A phenylalanine on a loop marked one end of the binding site on the addiction module toxin RelE. From there, the site ran across several strands to a helix rich in lysine and arginine. The binder was an 88-residue minibinder that met this surface with helices 3 and 5. All structures and outcomes here were computed by a structure prediction model, not measured, and real binding may differ.

Target sequence: MRVISKKKLKDFWRVHPDAEQQLRAWYTKTKYAQWTTPTDVKADYRNASFIANNRVIFNIKGNNYRLVAAINYSFSVVYIRFVGTHKEYDQIDVSTV

Starting binder: MSEEEQLRIIIEFLRRQGVSEAVIRRIQSSSRGREMFELIMEIKEDVDLELLLRRVSGGEGEEEEESEEGEDVREFMDLIIDLVRQVA

Folding the sequences together gives this model.
């Protein structure tokens, strides 16, 4: 998949250094993944949650951090809409980020 | 900025990348090309289109902006090139 934007990940782990290793792992795995359906995503990320507007919620470092991405399967694009703490995640509308 | 102006900026970027007018017109008239532009328009909300326009218009490869916005623009430009390769 093409992942947009690595900069959002870098900006987040600059503030949350303990997220860096797992965000890098997520980025690398997603970059080399060939996801064509939500089932393919679930096979790689068993605990991923699927919501409206092709949003997928990934748990990073257990329950500490949430990453929300939108996936365009037709063009093989994953674009990051949100990355934050559990508290920050509770304050957003995930379907509209 | 209107959606038409945003689309014009993206098309001007394609011209600068060497995409011919015939290819651009074909992409705009195809269903997959319309899907591509819809995706670009969704993602552009995270990107400074004024920076993109400046780089398209100004031309020369001096990178004066090492800002976070400059990195987003480069990633967005690379995305557009990749999408055009998938459609063209």
């Amino acid at each position: 998949m093409r992942v947009i934007s690595k900069k959002k990940l870098k900006d987040f782990w600059r503030v949350h250094p303990d997220a860096e290793q797992q965000l890098r792992a997520w980025y690398t795995k997603t970059k080399y993944a060939q996801w064509t359906t939500p089932t393919d995503v679930k096979a790689d990320y068993r605990n991923a949650s699927f919501i409206a507007n092709n949003r997928v919620i990934f748990n990073i470092k257990g329950n500490n951090y949430r990453l929300v991405a939108a996936i365009n399967y037709s063009f093989s694009v994953v674009y990051i809409r949100f990355v934050g703490t559990h508290k920050e995640y509770d304050q957003i509308d995930v379907s509209t980020v | 900025m209107s959606e038409e102006e945003q689309l014009r900026i993206i098309i001007e970027f394609l011209r600068r990348q060497g995409v011919s007018e015939a290819v651009i017109r074909r992409i705009q008239s195809s269903s997959r090309g319309r899907e591509m532009f819809e995706l670009i328009m969704e993602i552009k909300e995270d990107v400074d289109l004024e920076l993109l326009l400046r780089r398209v218009s100004g031309g020369e490869g001096e990178e004066e902006e090492e800002s976070e916005e400059g990195e987003d623009v480069r990633e967005f430009m690379d995305l557009i090139i990749d999408l055009v390769r998938q459609v063209a």

Each mutant was built on, and compared with, the incumbent, meaning the best design up to that point. Mutations always refer to the binder.

## Mutant 1: positions 71 and 82

In helix 5, p.Glu71Ala + p.Asp82Lys replaced a glutamate with no steady contact and an aspartate salt-bridged to target Arg2. Here's what the pair did: it lowered predicted affinity. Ala71 made no steady contact either, while Lys82 put a positive charge beside that arginine, probably trading attraction for repulsion. The starting design stayed.

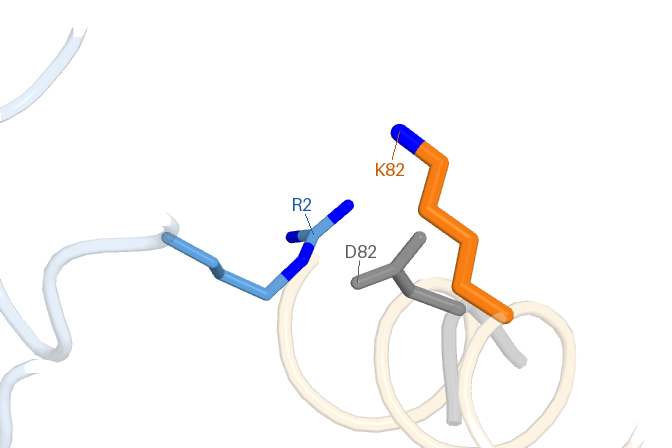
Close-up of p.Asp82Lys and target Arg2, with the old side chain gray, the new one orange and target residues blue. Dashes in these pictures mark polar contacts in a single prediction; the text counts only contacts that most of the models share.

## Mutant 2: positions 71, 72 and 83

Let's talk about p.Glu71Gly + p.Asp72Gly + p.Leu83Ile. Besides Glu71, this replaced Asp72, which hydrogen-bonded to target Ser5 and lay against Lys7, and Leu83, which touched target Phe75. It badly hurt predicted binding and was dropped. The model could not place the binder reliably. Adjacent glycines may have loosened helix 5, though no single mutation could be blamed.

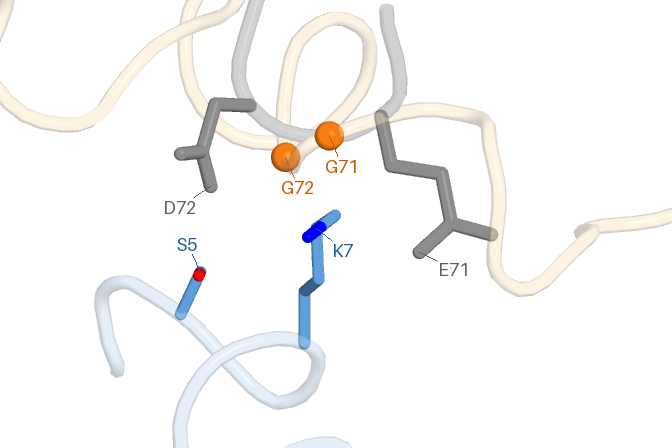
p.Asp72Gly and p.Glu71Gly with target Ser5 and Lys7.

## Mutant 3: positions 68 and 79

With p.Glu68Gln + p.Leu79Arg, helix 5 gave up a glutamate paired with target Arg14 and a leucine nestled against target Arg2, Ile4 and Val77. The predicted outcome against the incumbent was a large loss. No trustworthy complex emerged. Removing an acid and pushing arginine into a greasy patch beside another arginine were both plausible causes.

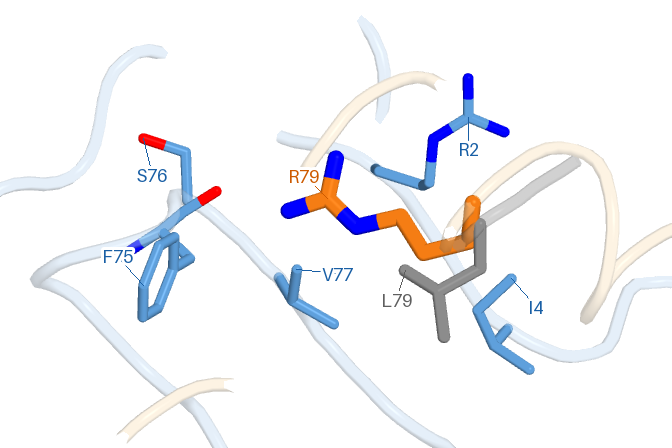
p.Leu79Arg, overlaid on the earlier design's pose, with target Arg2, Ile4, Phe75 and Val77.

## Mutant 4: positions 42, 71 and 82

Next came p.Glu42Ala + p.Glu71Gln + p.Asp82Arg. Glu42, in helix 3, had hydrogen-bonded to and rested on target Tyr79, and Asp82 had paired with target Arg2. Binding-wise, the mutant was predicted to be severely impaired. Ala42 only grazed the tyrosine, Gln71 brushed target Lys10, and Arg82 pressed against the like-charged Arg2. Repulsion again seemed a likely contributor.

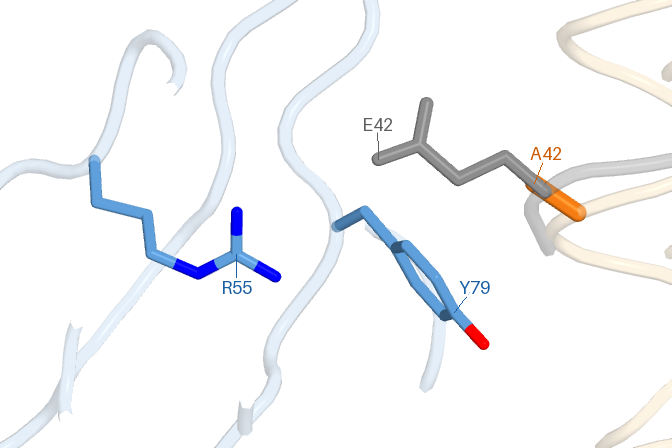
p.Glu42Ala with target Arg55 and Tyr79.

## Mutant 5: positions 75 and 79

The pair p.Glu75Asp + p.Leu79Trp altered a glutamate hydrogen-bonded to the backbone of target Lys6 and the leucine on the Ile4 and Val77 patch. Our calculations indicated that it disfavored complex formation. Trp79 kept the leucine's partners, but Asp75 lost the backbone bond, perhaps being too short, and binder Gln86 let go of target Phe75. The starting design remained the incumbent.

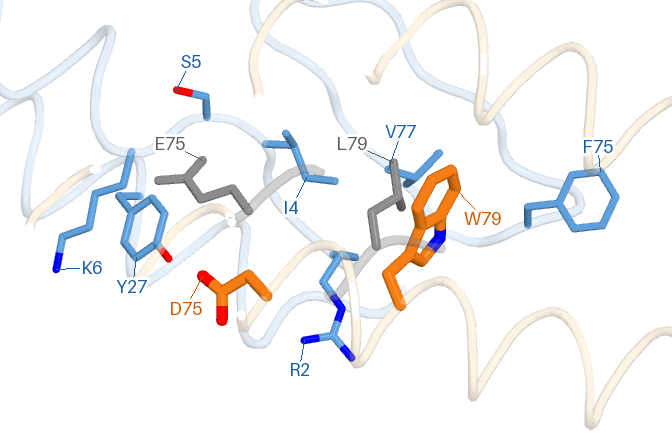
p.Leu79Trp and p.Glu75Asp with target Arg2, Ile4, Lys6 and Val77.

## Mutant 6: positions 43 and 72

Before p.Ile43Val + p.Asp72His, Ile43 in helix 3 leaned on target Tyr79, and Asp72 engaged target Ser5 and Lys7. The pair raised predicted affinity and became the incumbent. Val43 touched target Ile4 as well as Tyr79, while His72 kept the Ser5 hydrogen bond and added packing there. Binder Asp46 took over hydrogen bonding to the tyrosine from Glu42. A snugger fit at either position could have been responsible.

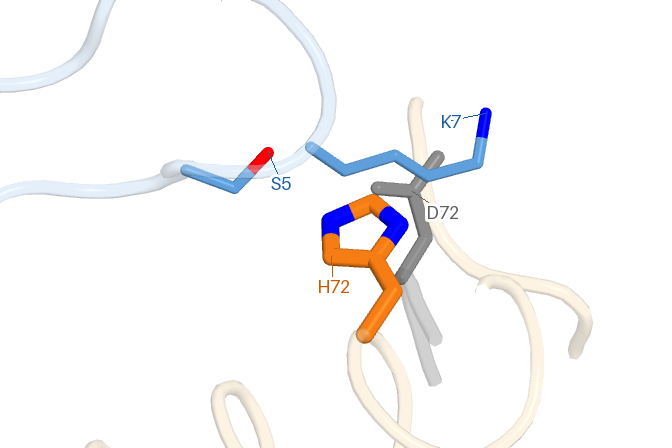
p.Asp72His with target Ser5 and Lys7.

## Mutant 7: positions 36 and 83

Consider p.Met36Phe + p.Leu83Ile, which changed residues contacting target Phe75 from helices 3 and 5. It hurt predicted binding greatly and was discarded. The binder's placement became uncertain. A rigid ring and a beta-branched side chain may have fitted poorly around the phenylalanine.

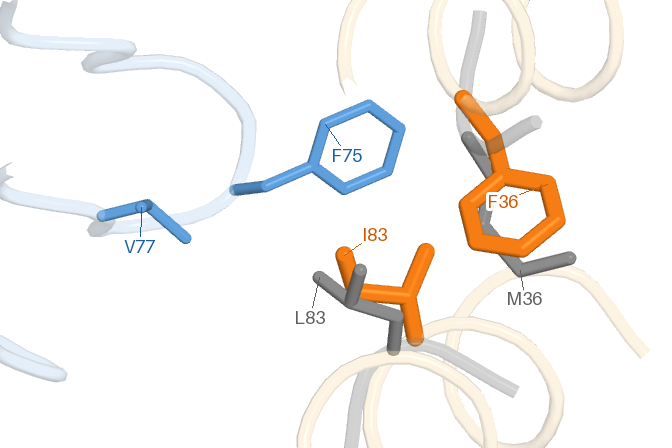
p.Leu83Ile and p.Met36Phe with target Phe75 and Val77.

## Mutant 8: position 78

The mutation p.Asp78Glu lengthened a helix 5 residue that only skimmed target Arg2. The computed outcome was a wash, so the incumbent stayed. Glu78 was just as peripheral, suggesting that extra reach bought nothing.

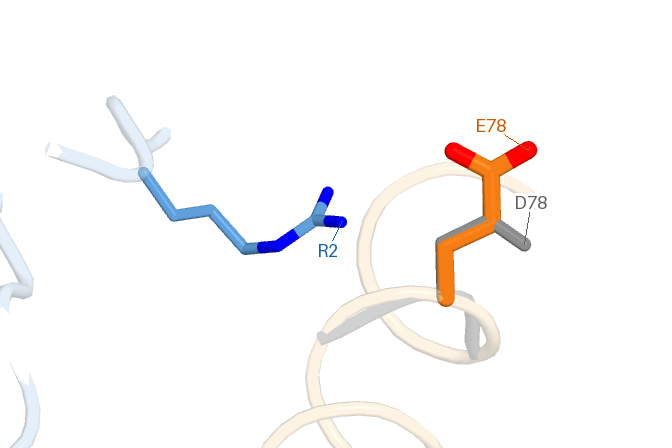
p.Asp78Glu with target Arg2.

## Mutant 9: positions 35, 71 and 87

In p.Glu35Ala + p.Glu71His + p.Val87Ile, the outgoing Glu35 and Val87 both touched target Phe75, and Glu71 by now formed a salt bridge with target Lys10. Predicted binding was impaired, and the mutant was set aside. Ile87 kept its contact, but Ala35 scarcely reached the ring and His71 had no steady partner. Lost packing or the lost charge pair could have explained it.

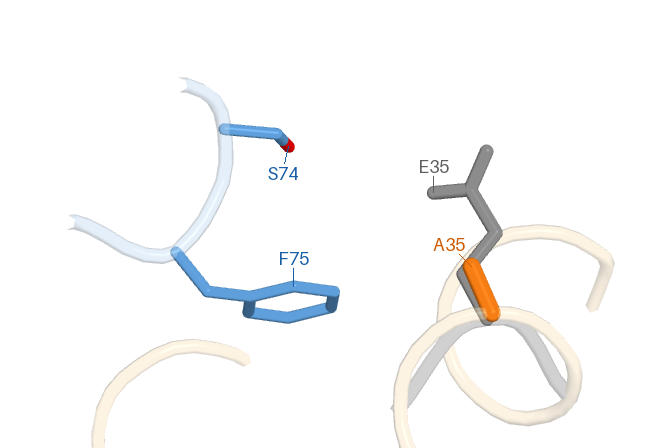
p.Glu35Ala with target Ser74 and Phe75.

## Mutant 10: positions 58, 66 and 68

The set p.Gly58Asn + p.Glu66Leu + p.Glu68Asp changed noncontacting residues in helix 4 and a loop, plus the glutamate paired with target Arg14. Our calculations indicated that it favored complex formation, and it became the incumbent. Asn58 and Leu66 made no steady contacts. Asp68 bridged to both target Lys10 and Arg14, despite remaining near target Asp11. That added pairing was a plausible explanation, though it was not isolated.

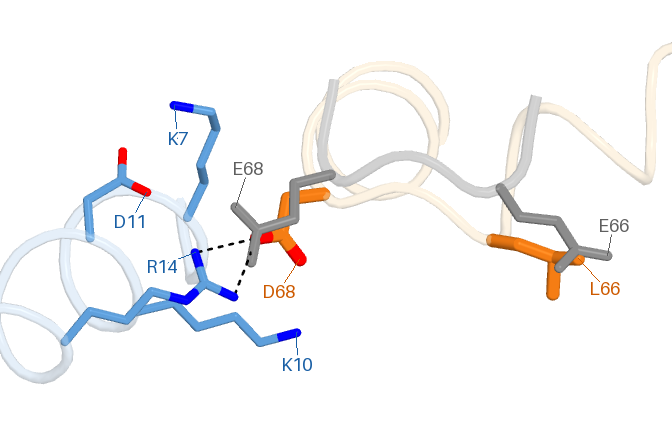
p.Glu68Asp and p.Glu66Leu with target Lys7, Lys10, Asp11 and Arg14.

## Mutant 11: position 72

On its own, p.His72Gln replaced the histidine lying against target Ser5 and Lys7. Here's what it did: it raised predicted affinity, and it was carried forward. Gln72 kept both partners, and binder Glu75 gained a hydrogen bond to Ser5, although Val43 lost touch with target Ile4. The flexible amide may have let its neighbor settle better.

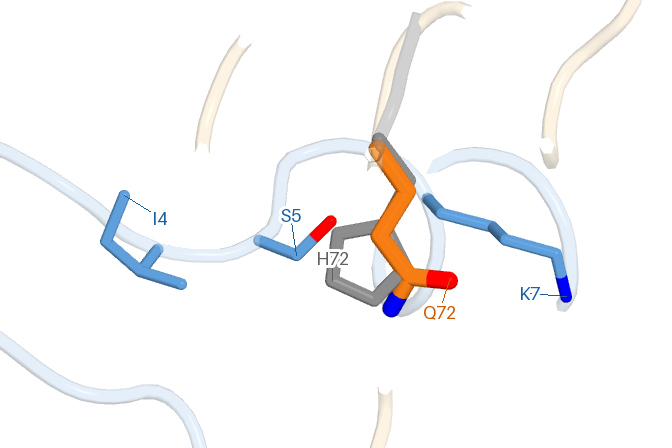
p.His72Gln with target Ile4, Ser5 and Lys7.

## Mutant 12: positions 40 and 49

Let's turn to p.Ile40Val + p.Leu49Met, in helices 3 and 4, where neither original residue steadily touched the target. It helped predicted binding and became the incumbent. The replacements stayed out of the interface too, so contacts did not explain the gain.

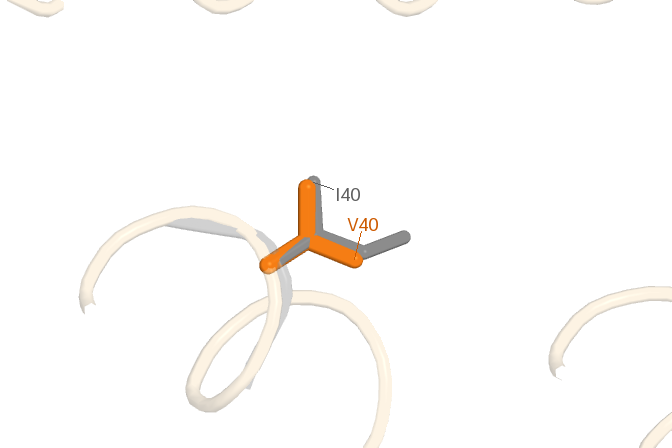
p.Ile40Val, with no target residue close enough to draw.

## Mutant 13: position 83

This time p.Leu83Ile came alone, replacing the leucine against target Phe75. The predicted outcome was a loss, so leucine stayed. Ile83 still touched the ring, leaving shape or isoleucine's lower helix propensity as possible reasons. This mutation may therefore have contributed to the losses in mutants 2 and 7.

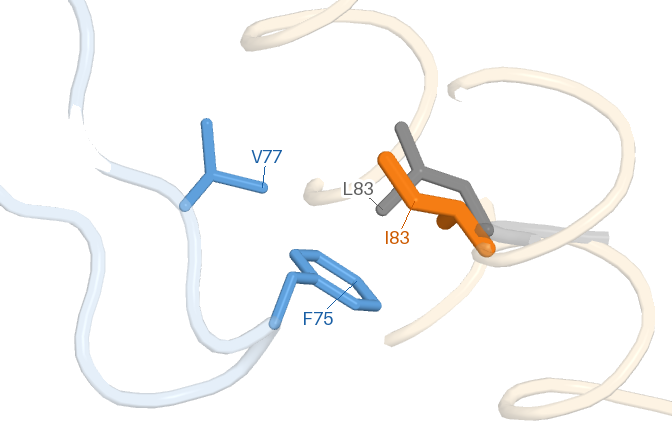
p.Leu83Ile with target Phe75 and Val77.

## Mutant 14: position 78

With p.Asp78Leu, the acid at the fringe of target Arg2 became hydrophobic. Binding-wise, the mutant was predicted to be essentially unchanged, and it was not kept. Leu78 also made only glancing contact, so charge seemed unimportant here.

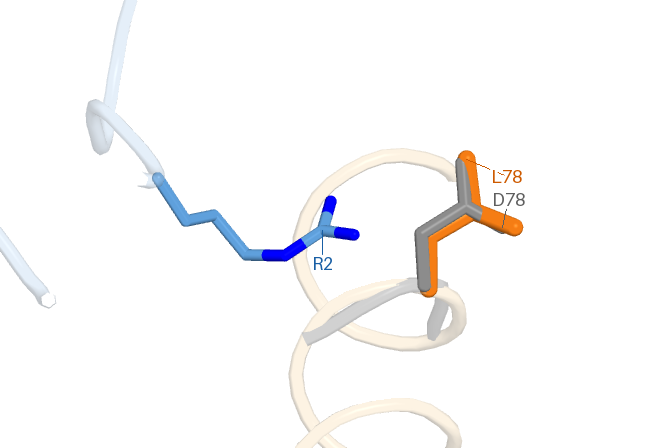
p.Asp78Leu with target Arg2.

## Mutant 15: positions 42 and 79

The pair p.Glu42Asp + p.Leu79Gly shortened the glutamate on target Tyr79 and removed the side chain covering target Arg2, Ile4 and Val77. Our calculations indicated that it strongly disfavored complex formation. Asp42 kept its tyrosine contacts and took over a salt bridge to target Arg81 from binder Asp46. Gly79 barely reached Arg2, making the vacated hydrophobic patch the likelier cause. The incumbent stood.

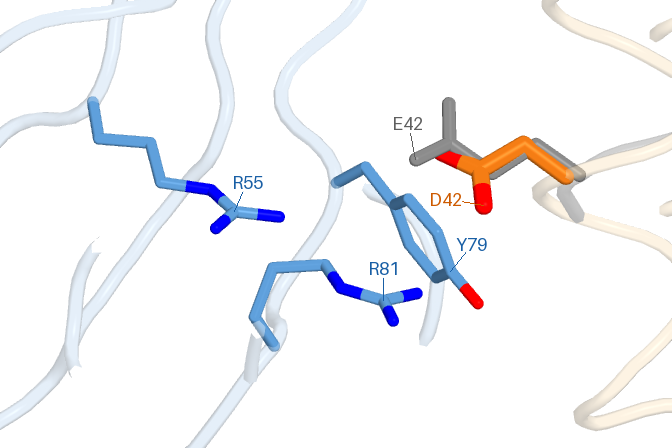
p.Glu42Asp with target Arg55, Tyr79 and Arg81.

## Mutant 16: positions 39 and 75

Before p.Leu39Met + p.Glu75Lys, Leu39 in helix 3 sat against target Asn72, Phe75 and Val77, while Glu75 hydrogen-bonded to target Ser5 and the Lys6 backbone. The pair sharply lowered predicted affinity and was dropped. Met39 kept the same partners, but Lys75 lost both bonds. Lysine cannot accept hydrogen bonds through its charged side chain, and it probably suited this basic surface poorly.

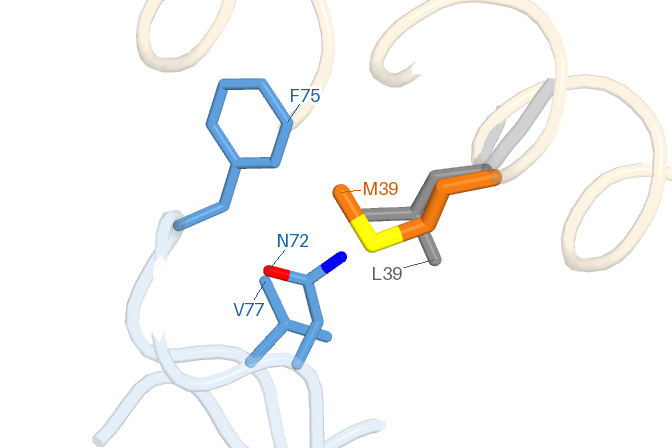
p.Leu39Met with target Asn72, Phe75 and Val77.

## Mutant 17: position 42

Now for p.Glu42Ile, at the residue that rested on target Tyr79 and made a backbone hydrogen bond with it. It didn't appreciably change predicted binding, and glutamate stayed. Ile42 lost the bond but kept the packing, suggesting that neither that bond nor the charge was essential.

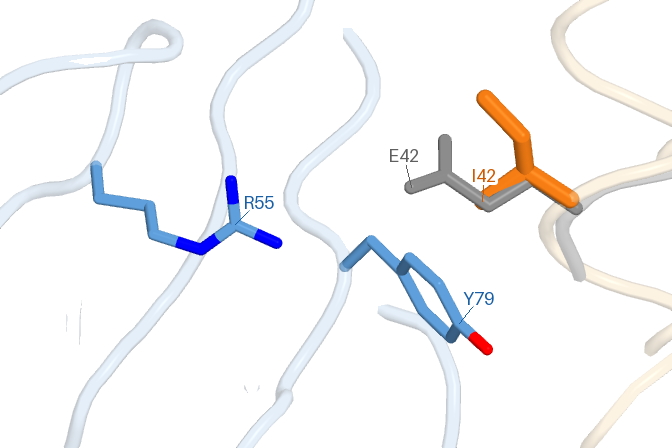
p.Glu42Ile with target Arg55 and Tyr79.

## The final design and what the target wanted

The best design was mutant 12, carrying p.Ile40Val + p.Ile43Val + p.Leu49Met + p.Gly58Asn + p.Glu66Leu + p.Glu68Asp + p.Asp72Gln. Its predicted binding was far better than the starting design's, with a confidently modelled interface.

Final binder: MSEEEQLRIIIEFLRRQGVSEAVIRRIQSSSRGREMFELVMEVKEDVDMELLLRRVSNGEGEEEELSDEGEQVREFMDLIIDLVRQVA

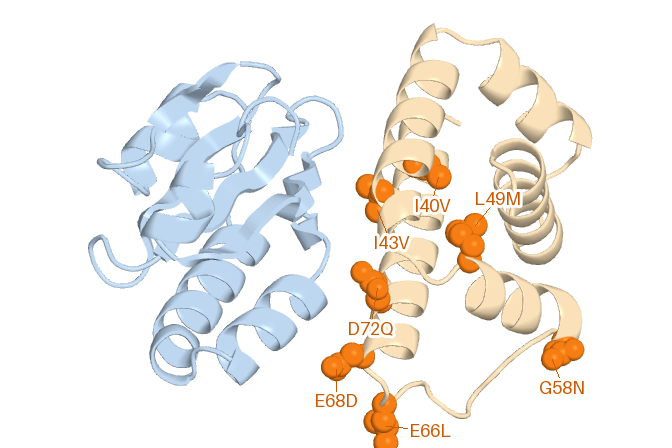
The whole final complex, with the target pale blue, the binder pale orange and side chains that differ from the start as orange spheres.

The predictions favored a close-fitting collar around target Phe75, formed by binder Arg32, Glu35, Met36, Leu39, Leu83, Gln86 and Val87, with leucine preferred over isoleucine at 83. Next to it, binder Leu79 covered target Ile4 and Val77, while Glu42, Val43 and Asp46 met target Tyr79. Position 42 also tolerated isoleucine, and position 78 accepted either acid or leucine.

Elsewhere, the predictions favored acids facing the target's positive charges: binder Asp82 at Arg2, Asp46 at Lys8 and Arg81, Asp68 at Lys10 and Arg14, and Glu71 at Lys10. Around target Ser5 to Lys7, they favored neutral, polar Gln72 and the long hydrogen-bond acceptor Glu75.

The features to avoid, inferred mostly from combined mutations, were positive charge at binder positions 75, 79 and 82, glycine in helix 5, a shorter acid at 75, and reshaping the hydrophobic side chains at 36, 79 and 83.